# Designing a nanobody against a BrnT family toxin

The target is a BrnT family toxin from the Microgenomates group.

Target sequence: MTVIKSLVWDDWNIDHIARHNVNPEEVEWVCSTRNVFAKGKQGTYKVIGQTQSGRYLTVIVAPRGRGWFYPVTARDSDKKEKRNVKNKIRT

Starting nanobody, numbered sequentially along its chain: QVQLVESGGGLVQPGGSLRLSCVDSRSDFIYVSMNWYRQAPGKERELVAALYFDGDTRYADSVKGRFTISRDNAKNTVYLQMRDLKPEDTAVYYCNLYDIARGRNSPWGQGTQVTVSS

Backbone model:
Amino acid sequence: MTVIKSLVWDDWNIDHIARHNVNPEEVEWVCSTRNVFAKGKQGTYKVIGQTQSGRYLTVIVAPRGRGWFYPVTARDSDKKEKRNVKNKIRT
Amino acid sequence: QVQLVESGGGLVQPGGSLRLSCVDSRSDFIYVSMNWYRQAPGKERELVAALYFDGDTRYADSVKGRFTISRDNAKNTVYLQMRDLKPEDTAVYYCNLYDIARGRNSPWGQGTQVTVSS
Repeated sequence: MTVIKSLVWDDWNIDHIARHNVNPEEVEWVCSTRNVFAKGKQGTYKVIGQTQSGRYLTVIVAPRGRGWFYPVTARDSDKKEKRNVKNKIRT
Repeated sequence: QVQLVESGGGLVQPGGSLRLSCVDSRSDFIYVSMNWYRQAPGKERELVAALYFDGDTRYADSVKGRFTISRDNAKNTVYLQMRDLKPEDTAVYYCNLYDIARGRNSPWGQGTQVTVSS
């Protein structure tokens, strides 16, 4: 089931993730395909998955209501996060 | 909830320098920016500088190269170092926390007056 219906983009979050060499298309892919969706800190959620190219990303999103989420930051996943995705998404 | 408190304003001649201080309430918010705004008489409040949770900074075009925002983590204090001050910089300066996850500013304080005059 997909919890994320839509992502909210503005000049700030686009520019911010670009500093991690991440573009909105990679975030959209991760959020709309197989991923691990977990509660994060302070009302945020962690979305872990692979881009179309196979890059593992961890996206922090904040809810905006009615299935809309705001990407706060995105980065390459760490080793523990990669293992978590592999364990939960396989089969 | 504790409000951010601004200080360090004053009267200075053109070309002078000031350093404004903003004492953080020891907020445990993670996804935040610490911001300096200013409001001159008859004008809208405008963002001057922002320091983001990951160390990124942003500045208004009118102050780039002259103002520097920084944080001293040991003192939980955010600074605005202002150099080469101009009469156009005359305003009340406000420090504010923006909660990026919730899209909300902290309550506004009284601010600190900066006056640049001969």

All structures and binding outcomes here are computed predictions, not measurements.

## CDR3 and the edge of CDR2

Trial 1: What does Y98H/A101L in CDR3 do to the starting design?

Prediction: The modelled interface deteriorates sharply. Originally, binder Tyr98 has no stable target contact, and Ala101 makes a backbone hydrogen bond to target Arg64. The variant cannot be placed reliably, so the cause is unclear.

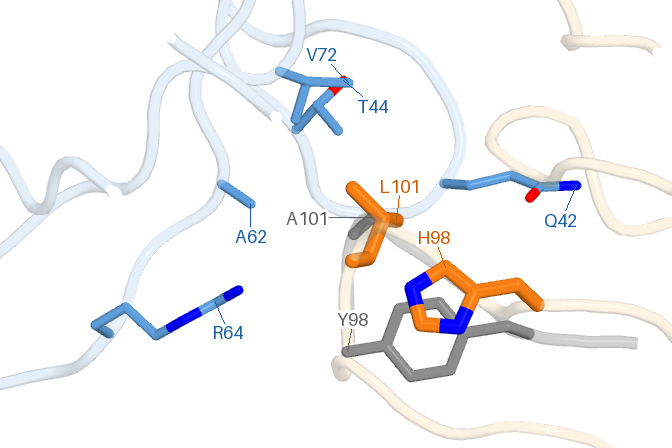
Y98H/A101L near target Thr44 and Arg64, with old side chains gray, new ones orange and target residues blue. Throughout, dashed lines are the polar contacts of just the one model drawn; some don't hold up in repeat predictions, and the text doesn't count them.

Trial 2: How does I100E/A101W fare?

Prediction: A large loss, with no dependable binding pose. Binder Ile100 normally rests against target Trp12 and Val72. A charge may suit that hydrophobic patch poorly, though the bulky tryptophan replacing Ala101 could also contribute.

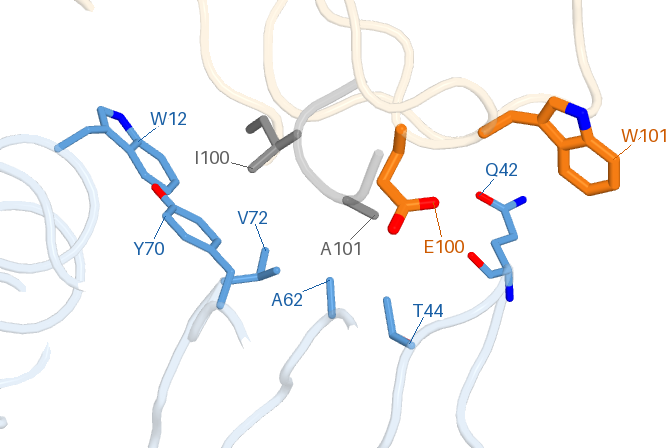
I100E/A101W laid onto the earlier pose, near target Trp12, Thr44 and Val72.

Trial 3: What follows from R58G in CDR2?

Prediction: A large loss. Glycine cannot make the salt bridge from binder Arg58 to target Asp15, and the pose becomes uncertain. Added backbone flexibility may matter as well as the missing side chain.

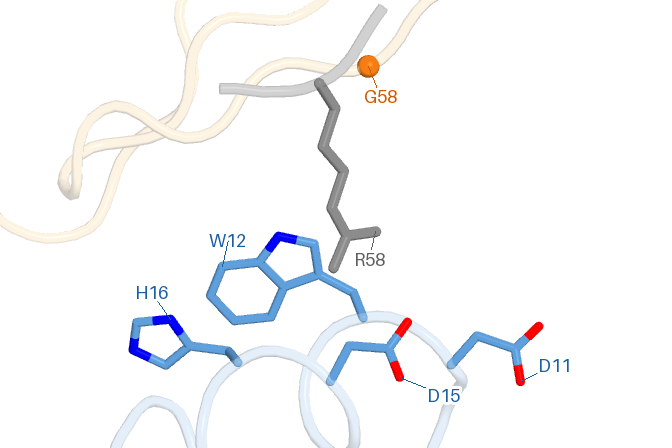
R58G near target Trp12, Asp15 and His16.

Trial 4: What happens with Y98H/A101L/R102L?

Prediction: The modelled interface deteriorates. Binder Leu101 reaches target Thr44, but Leu102 gives up the arginine's light touch on target Gln42 and Arg64, and binder Ile100 loses its backbone hydrogen bond to Arg64. These losses may outweigh the added packing.

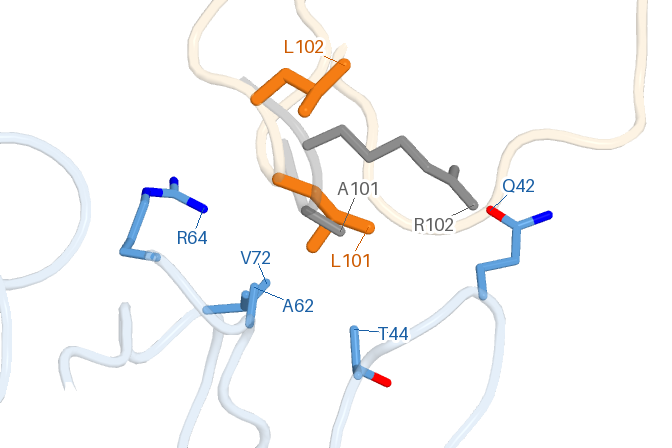
A101L/R102L near target Gln42, Thr44 and Arg64.

## Around target Trp12 and Arg64

Trial 5: What comes of I30D/Y52D/I100Y, an edit in each CDR?

Prediction: A gain, and this becomes the working design. Binder Tyr100 keeps the isoleucine's contacts while adding packing against target Tyr70 and a hydrogen bond to target Trp12. An aromatic ring with a polar tip plausibly suits this patch, though the edits are not separated here.

Binder Asp52 still lies against Trp12 but lacks the old tyrosine's hydrogen bond. The binder also loses the backbone bonds from positions 28 and 30 to target Gln42, and Arg58's salt bridge. In exchange, its Arg102 bonds to Gln42 and its Asp54 pairs with target Arg19.

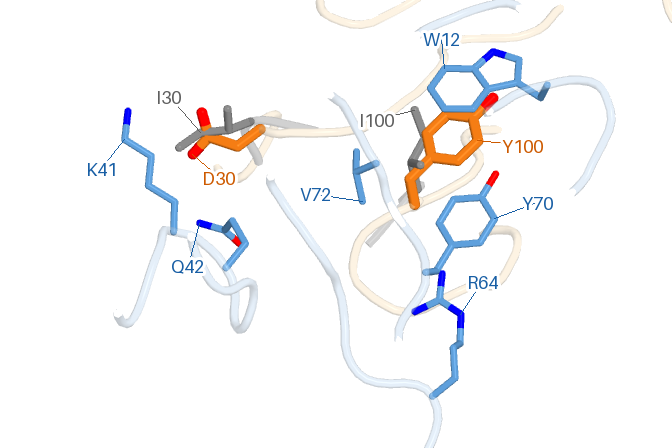
I30D/I100Y with target Trp12, Lys41, Gln42 and Tyr70.

Trial 6: How does the working design respond to D56Q/A101D?

Prediction: Its modelled interface deteriorates greatly, leaving no reliable pose. Binder Gln56 lacks the charge for the salt bridge to target Arg19, while Asp101 puts a charge where a methyl group sat. Either could be responsible.

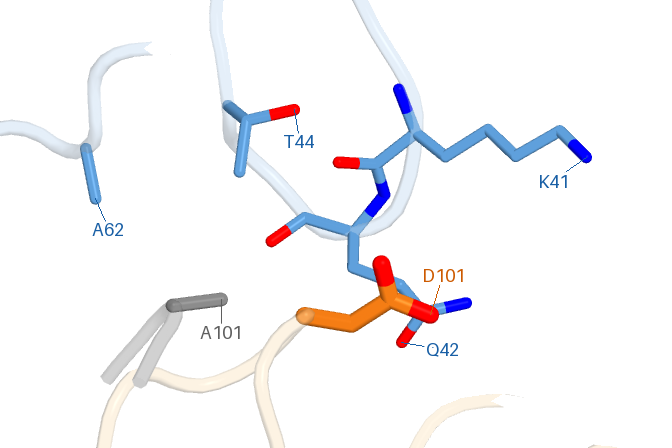
A101D laid onto the earlier pose, near target Gln42, Thr44 and Ala62.

Trial 7: What about A101L alone?

Prediction: Essentially no change, so Ala101 stays. The backbone bond to target Arg64 survives as the pose shifts. Among other changes, binder Asp52 gains a hydrogen bond to target His16 and binder Asp54 loses its salt bridge. The trades appear to cancel.

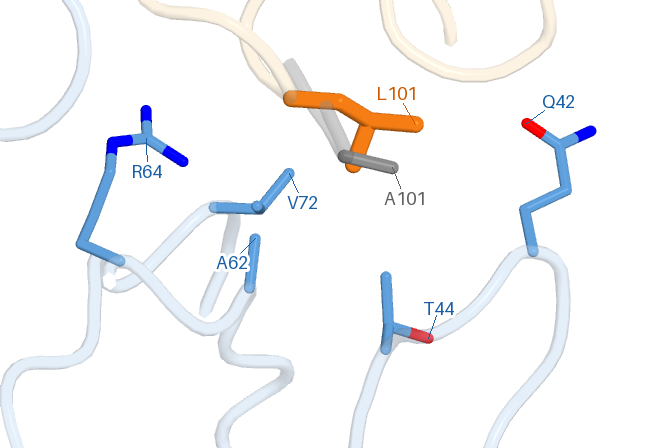
A101L near target Thr44, Ala62 and Arg64.

Trial 8: What does the reversion Y100I do?

Prediction: A large loss, and the binder's placement becomes uncertain. This isolates binder Tyr100, suggesting that its hydrogen bond to target Trp12 and its reach to Tyr70 matter. The starting design holds a pose with isoleucine, so the dependence probably reflects the aspartates now at binder positions 30 and 52.

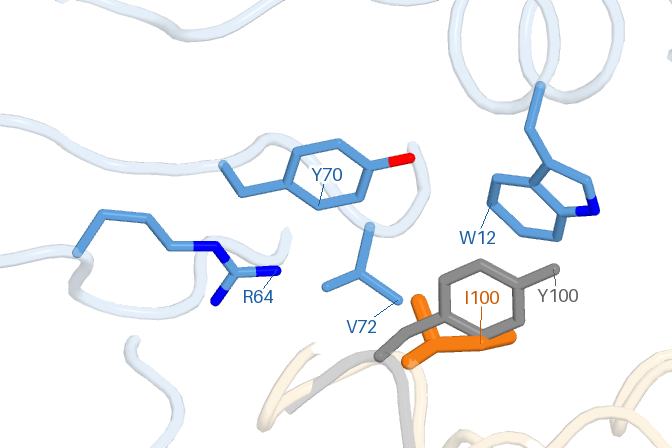
Y100I among target Trp12, Tyr70 and Val72.

Trial 9: Where does R58V/R102S lead?

Prediction: To a loss. Binder Ser102 only grazes target Arg64 and seems too short to keep the hydrogen bond to target Gln42. Binder Val58 drops a faint contact with target Trp12, and target Arg19 switches partners from binder Asp54 to Asp52. Neither edit can be singled out.

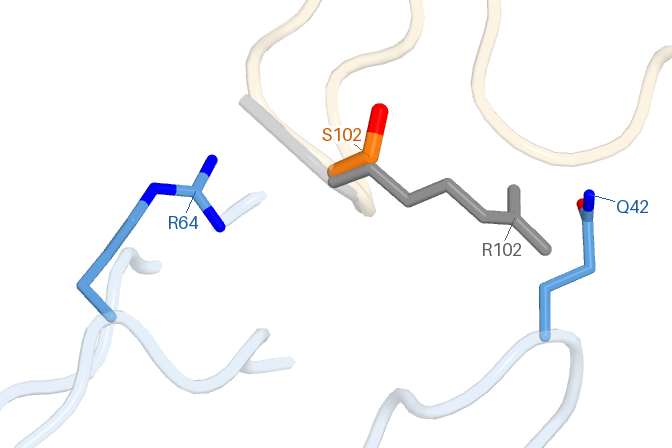
R102S beside target Gln42 and Arg64.

## CDR1 and target Gln42

Trial 10: What is the effect of the reversion D30I?

Prediction: The modelled interface improves, and the working design now carries just Y52D/I100Y. Binder Asp28 and Ile30 regain their backbone bonds to target Gln42, and binder Phe53 meets target Thr73, although the binder's Asp54 and Arg102 lose polar contacts. Isoleucine may fit better against the nonpolar stems of target Lys41 and Gln42, settling the loop.

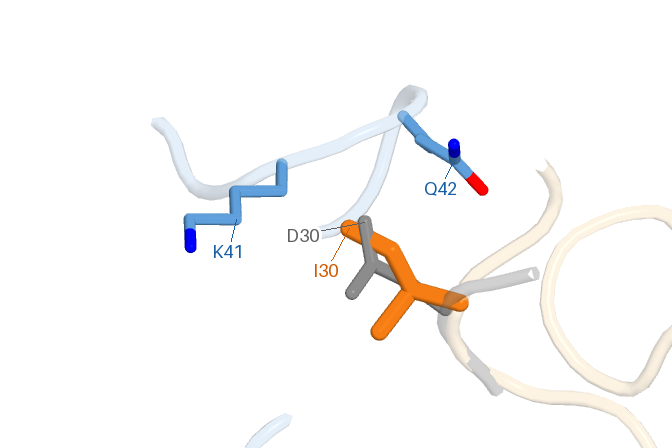
D30I beside target Lys41 and Gln42.

Trial 11: How does I30G/D56L/R58F compare?

Prediction: A large loss. Binder Gly30 scarcely reaches target Gln42, and the backbone bonds from positions 28 and 30 disappear. Binder Leu56 still touches target Arg19 but cannot form a salt bridge, while binder Phe58 finds no lasting partner. Both loops probably suffer.

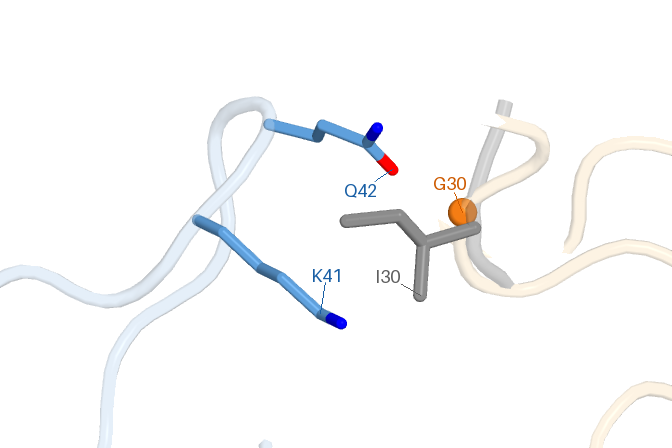
I30G beside target Lys41 and Gln42.

Trial 12: What does Y31S/Y100W bring?

Prediction: The modelled interface deteriorates severely, with no trustworthy pose. Serine is probably too small to replace binder Tyr31 against target Thr44, Ile60 and Val72, and tryptophan lacks the hydroxyl of binder Tyr100. Their separate effects are unknown.

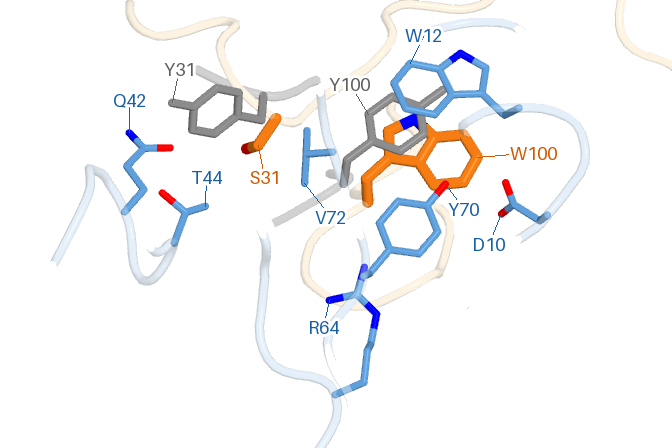
Y31S/Y100W laid onto the earlier pose, near target Trp12, Thr44 and Val72.

Trial 13: What happens with S33Q?

Prediction: A loss. Binder Ser33 has no regular target partner, and glutamine only brushes target Trp12. Binder Asp54 gains a hydrogen bond to target His16, but Ile30 of the binder loses its bond to target Gln42, perhaps because the longer side chain disturbs CDR1.

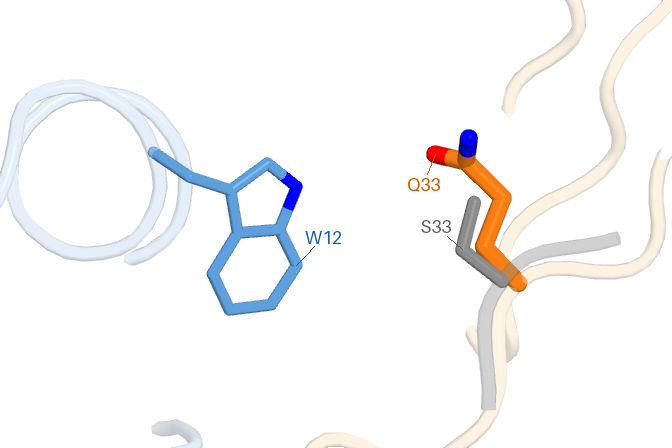
S33Q near target Trp12.

Trial 14: How does D28H/Y31N/Y100E turn out?

Prediction: A large loss, and no pose is dependable. The binder gives up the rings of Tyr31 and Tyr100, which both cover target Val72, and changes Asp28 beside target Gln42. Lost hydrophobic packing is a plausible cause.

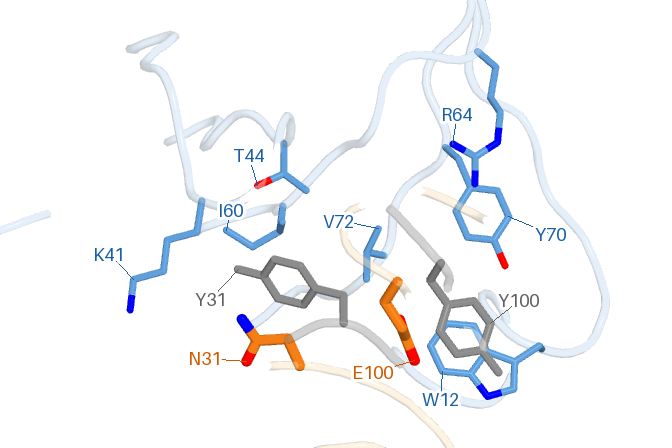
Y31N/Y100E laid onto the earlier pose, near target Trp12, Ile60 and Val72.

## CDR3 and its neighbouring loops

Trial 15: What results from F29G/A101P?

Prediction: The modelled interface deteriorates. Binder Pro101 adds packing against target Gln42 and Thr44, and binder Tyr31 and Asp99 gain hydrogen bonds to Gln42. However, binder Asp28 loses its bond to Gln42, Ile30 its packing there, and Tyr100 its contact with target Val72. The new contacts seem worth less than those displaced.

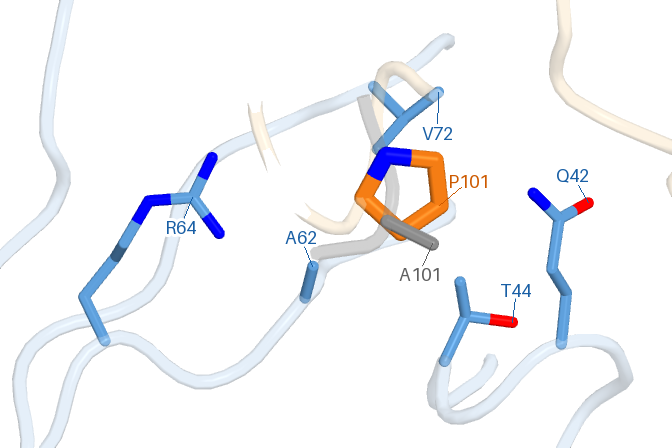
A101P near target Gln42, Thr44 and Val72.

Trial 16: What about D52N/Y100W/G103D?

Prediction: A large loss. Binder Trp100 keeps the tyrosine's packing but not its hydrogen bond to target Trp12, which may be costly. Binder Asn52 still meets Trp12, binder Asp103 rests against target Arg64, and CDR2 gains polar contacts, so the contacts explain the size of the loss poorly.

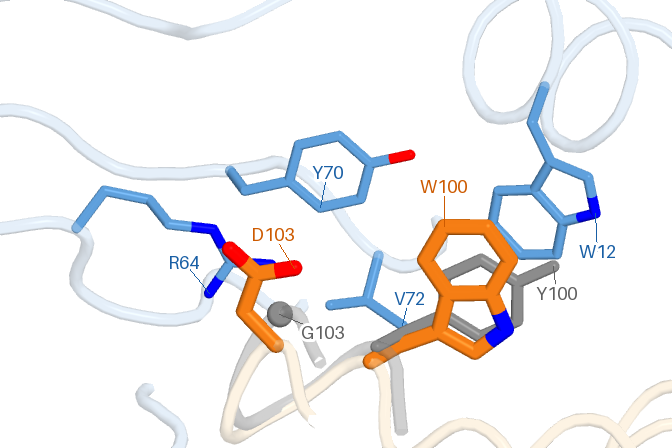
Y100W/G103D with target Trp12, Arg64 and Tyr70.

Trial 17: What does V32I/Y98H do?

Prediction: A gain, and both edits join the working design. Neither binder position contacts the target consistently, before or after, yet binder Asp54 gains a hydrogen bond to target His16. The edits may adjust how the loops sit, but the contacts do not show how, or which edit matters.

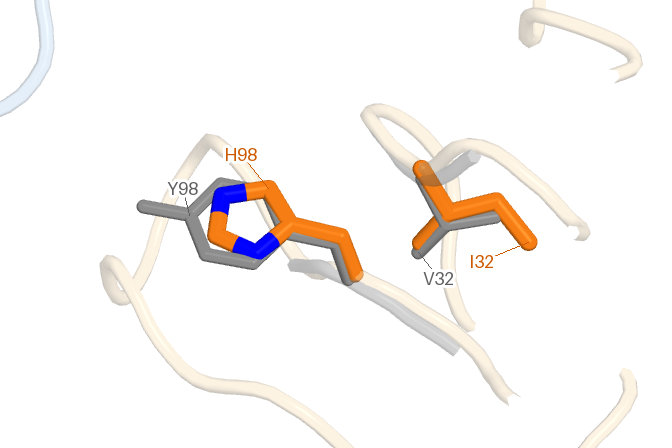
V32I/Y98H, with no target residue close enough to be drawn.

## The whole interface

The best design carries V32I/Y52D/Y98H/I100Y. It shows a large predicted gain over the start, and its interface is modelled with moderate confidence.

Final sequence: QVQLVESGGGLVQPGGSLRLSCVDSRSDFIYISMNWYRQAPGKERELVAALDFDGDTRYADSVKGRFTISRDNAKNTVYLQMRDLKPEDTAVYYCNLHDYARGRNSPWGQGTQVTVSS

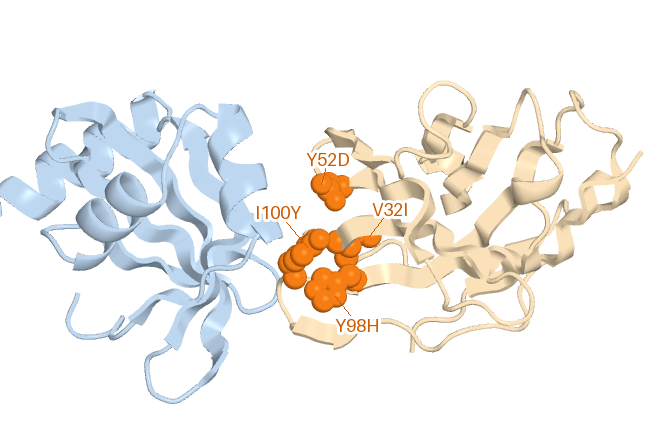
The final complex, with the target pale blue, the binder pale orange and side chains that differ from the start as orange spheres.

The predictions favor aromatic cover for the target's hydrophobic surface. Binder Tyr100 lies against target Trp12, Tyr70 and Val72 and hydrogen-bonds to Trp12. Binder Tyr31 covers target Thr44, Ile60 and Val72, while binder Phe53, never edited, meets target Trp12, Val72 and Thr73.

Around this core, they favor a hydrophobic Ile30 in the binder, with backbone bonds from positions 28 and 30 to target Gln42 and from 100 and 101 to target Arg64. Alanine suffices at 101. The binder's acidic CDR2 complements the target, with Asp54 facing target His16 and Asp56 facing target Arg19.

The predictions disfavor isoleucine in place of binder Tyr100, aspartate at 30, glutamine at 33 and glycine at 58. Shrinking Tyr31, neutralizing Asp56, replacing Arg102, or putting glutamate or tryptophan at 100 also looks best avoided, though that evidence comes only from combined edits.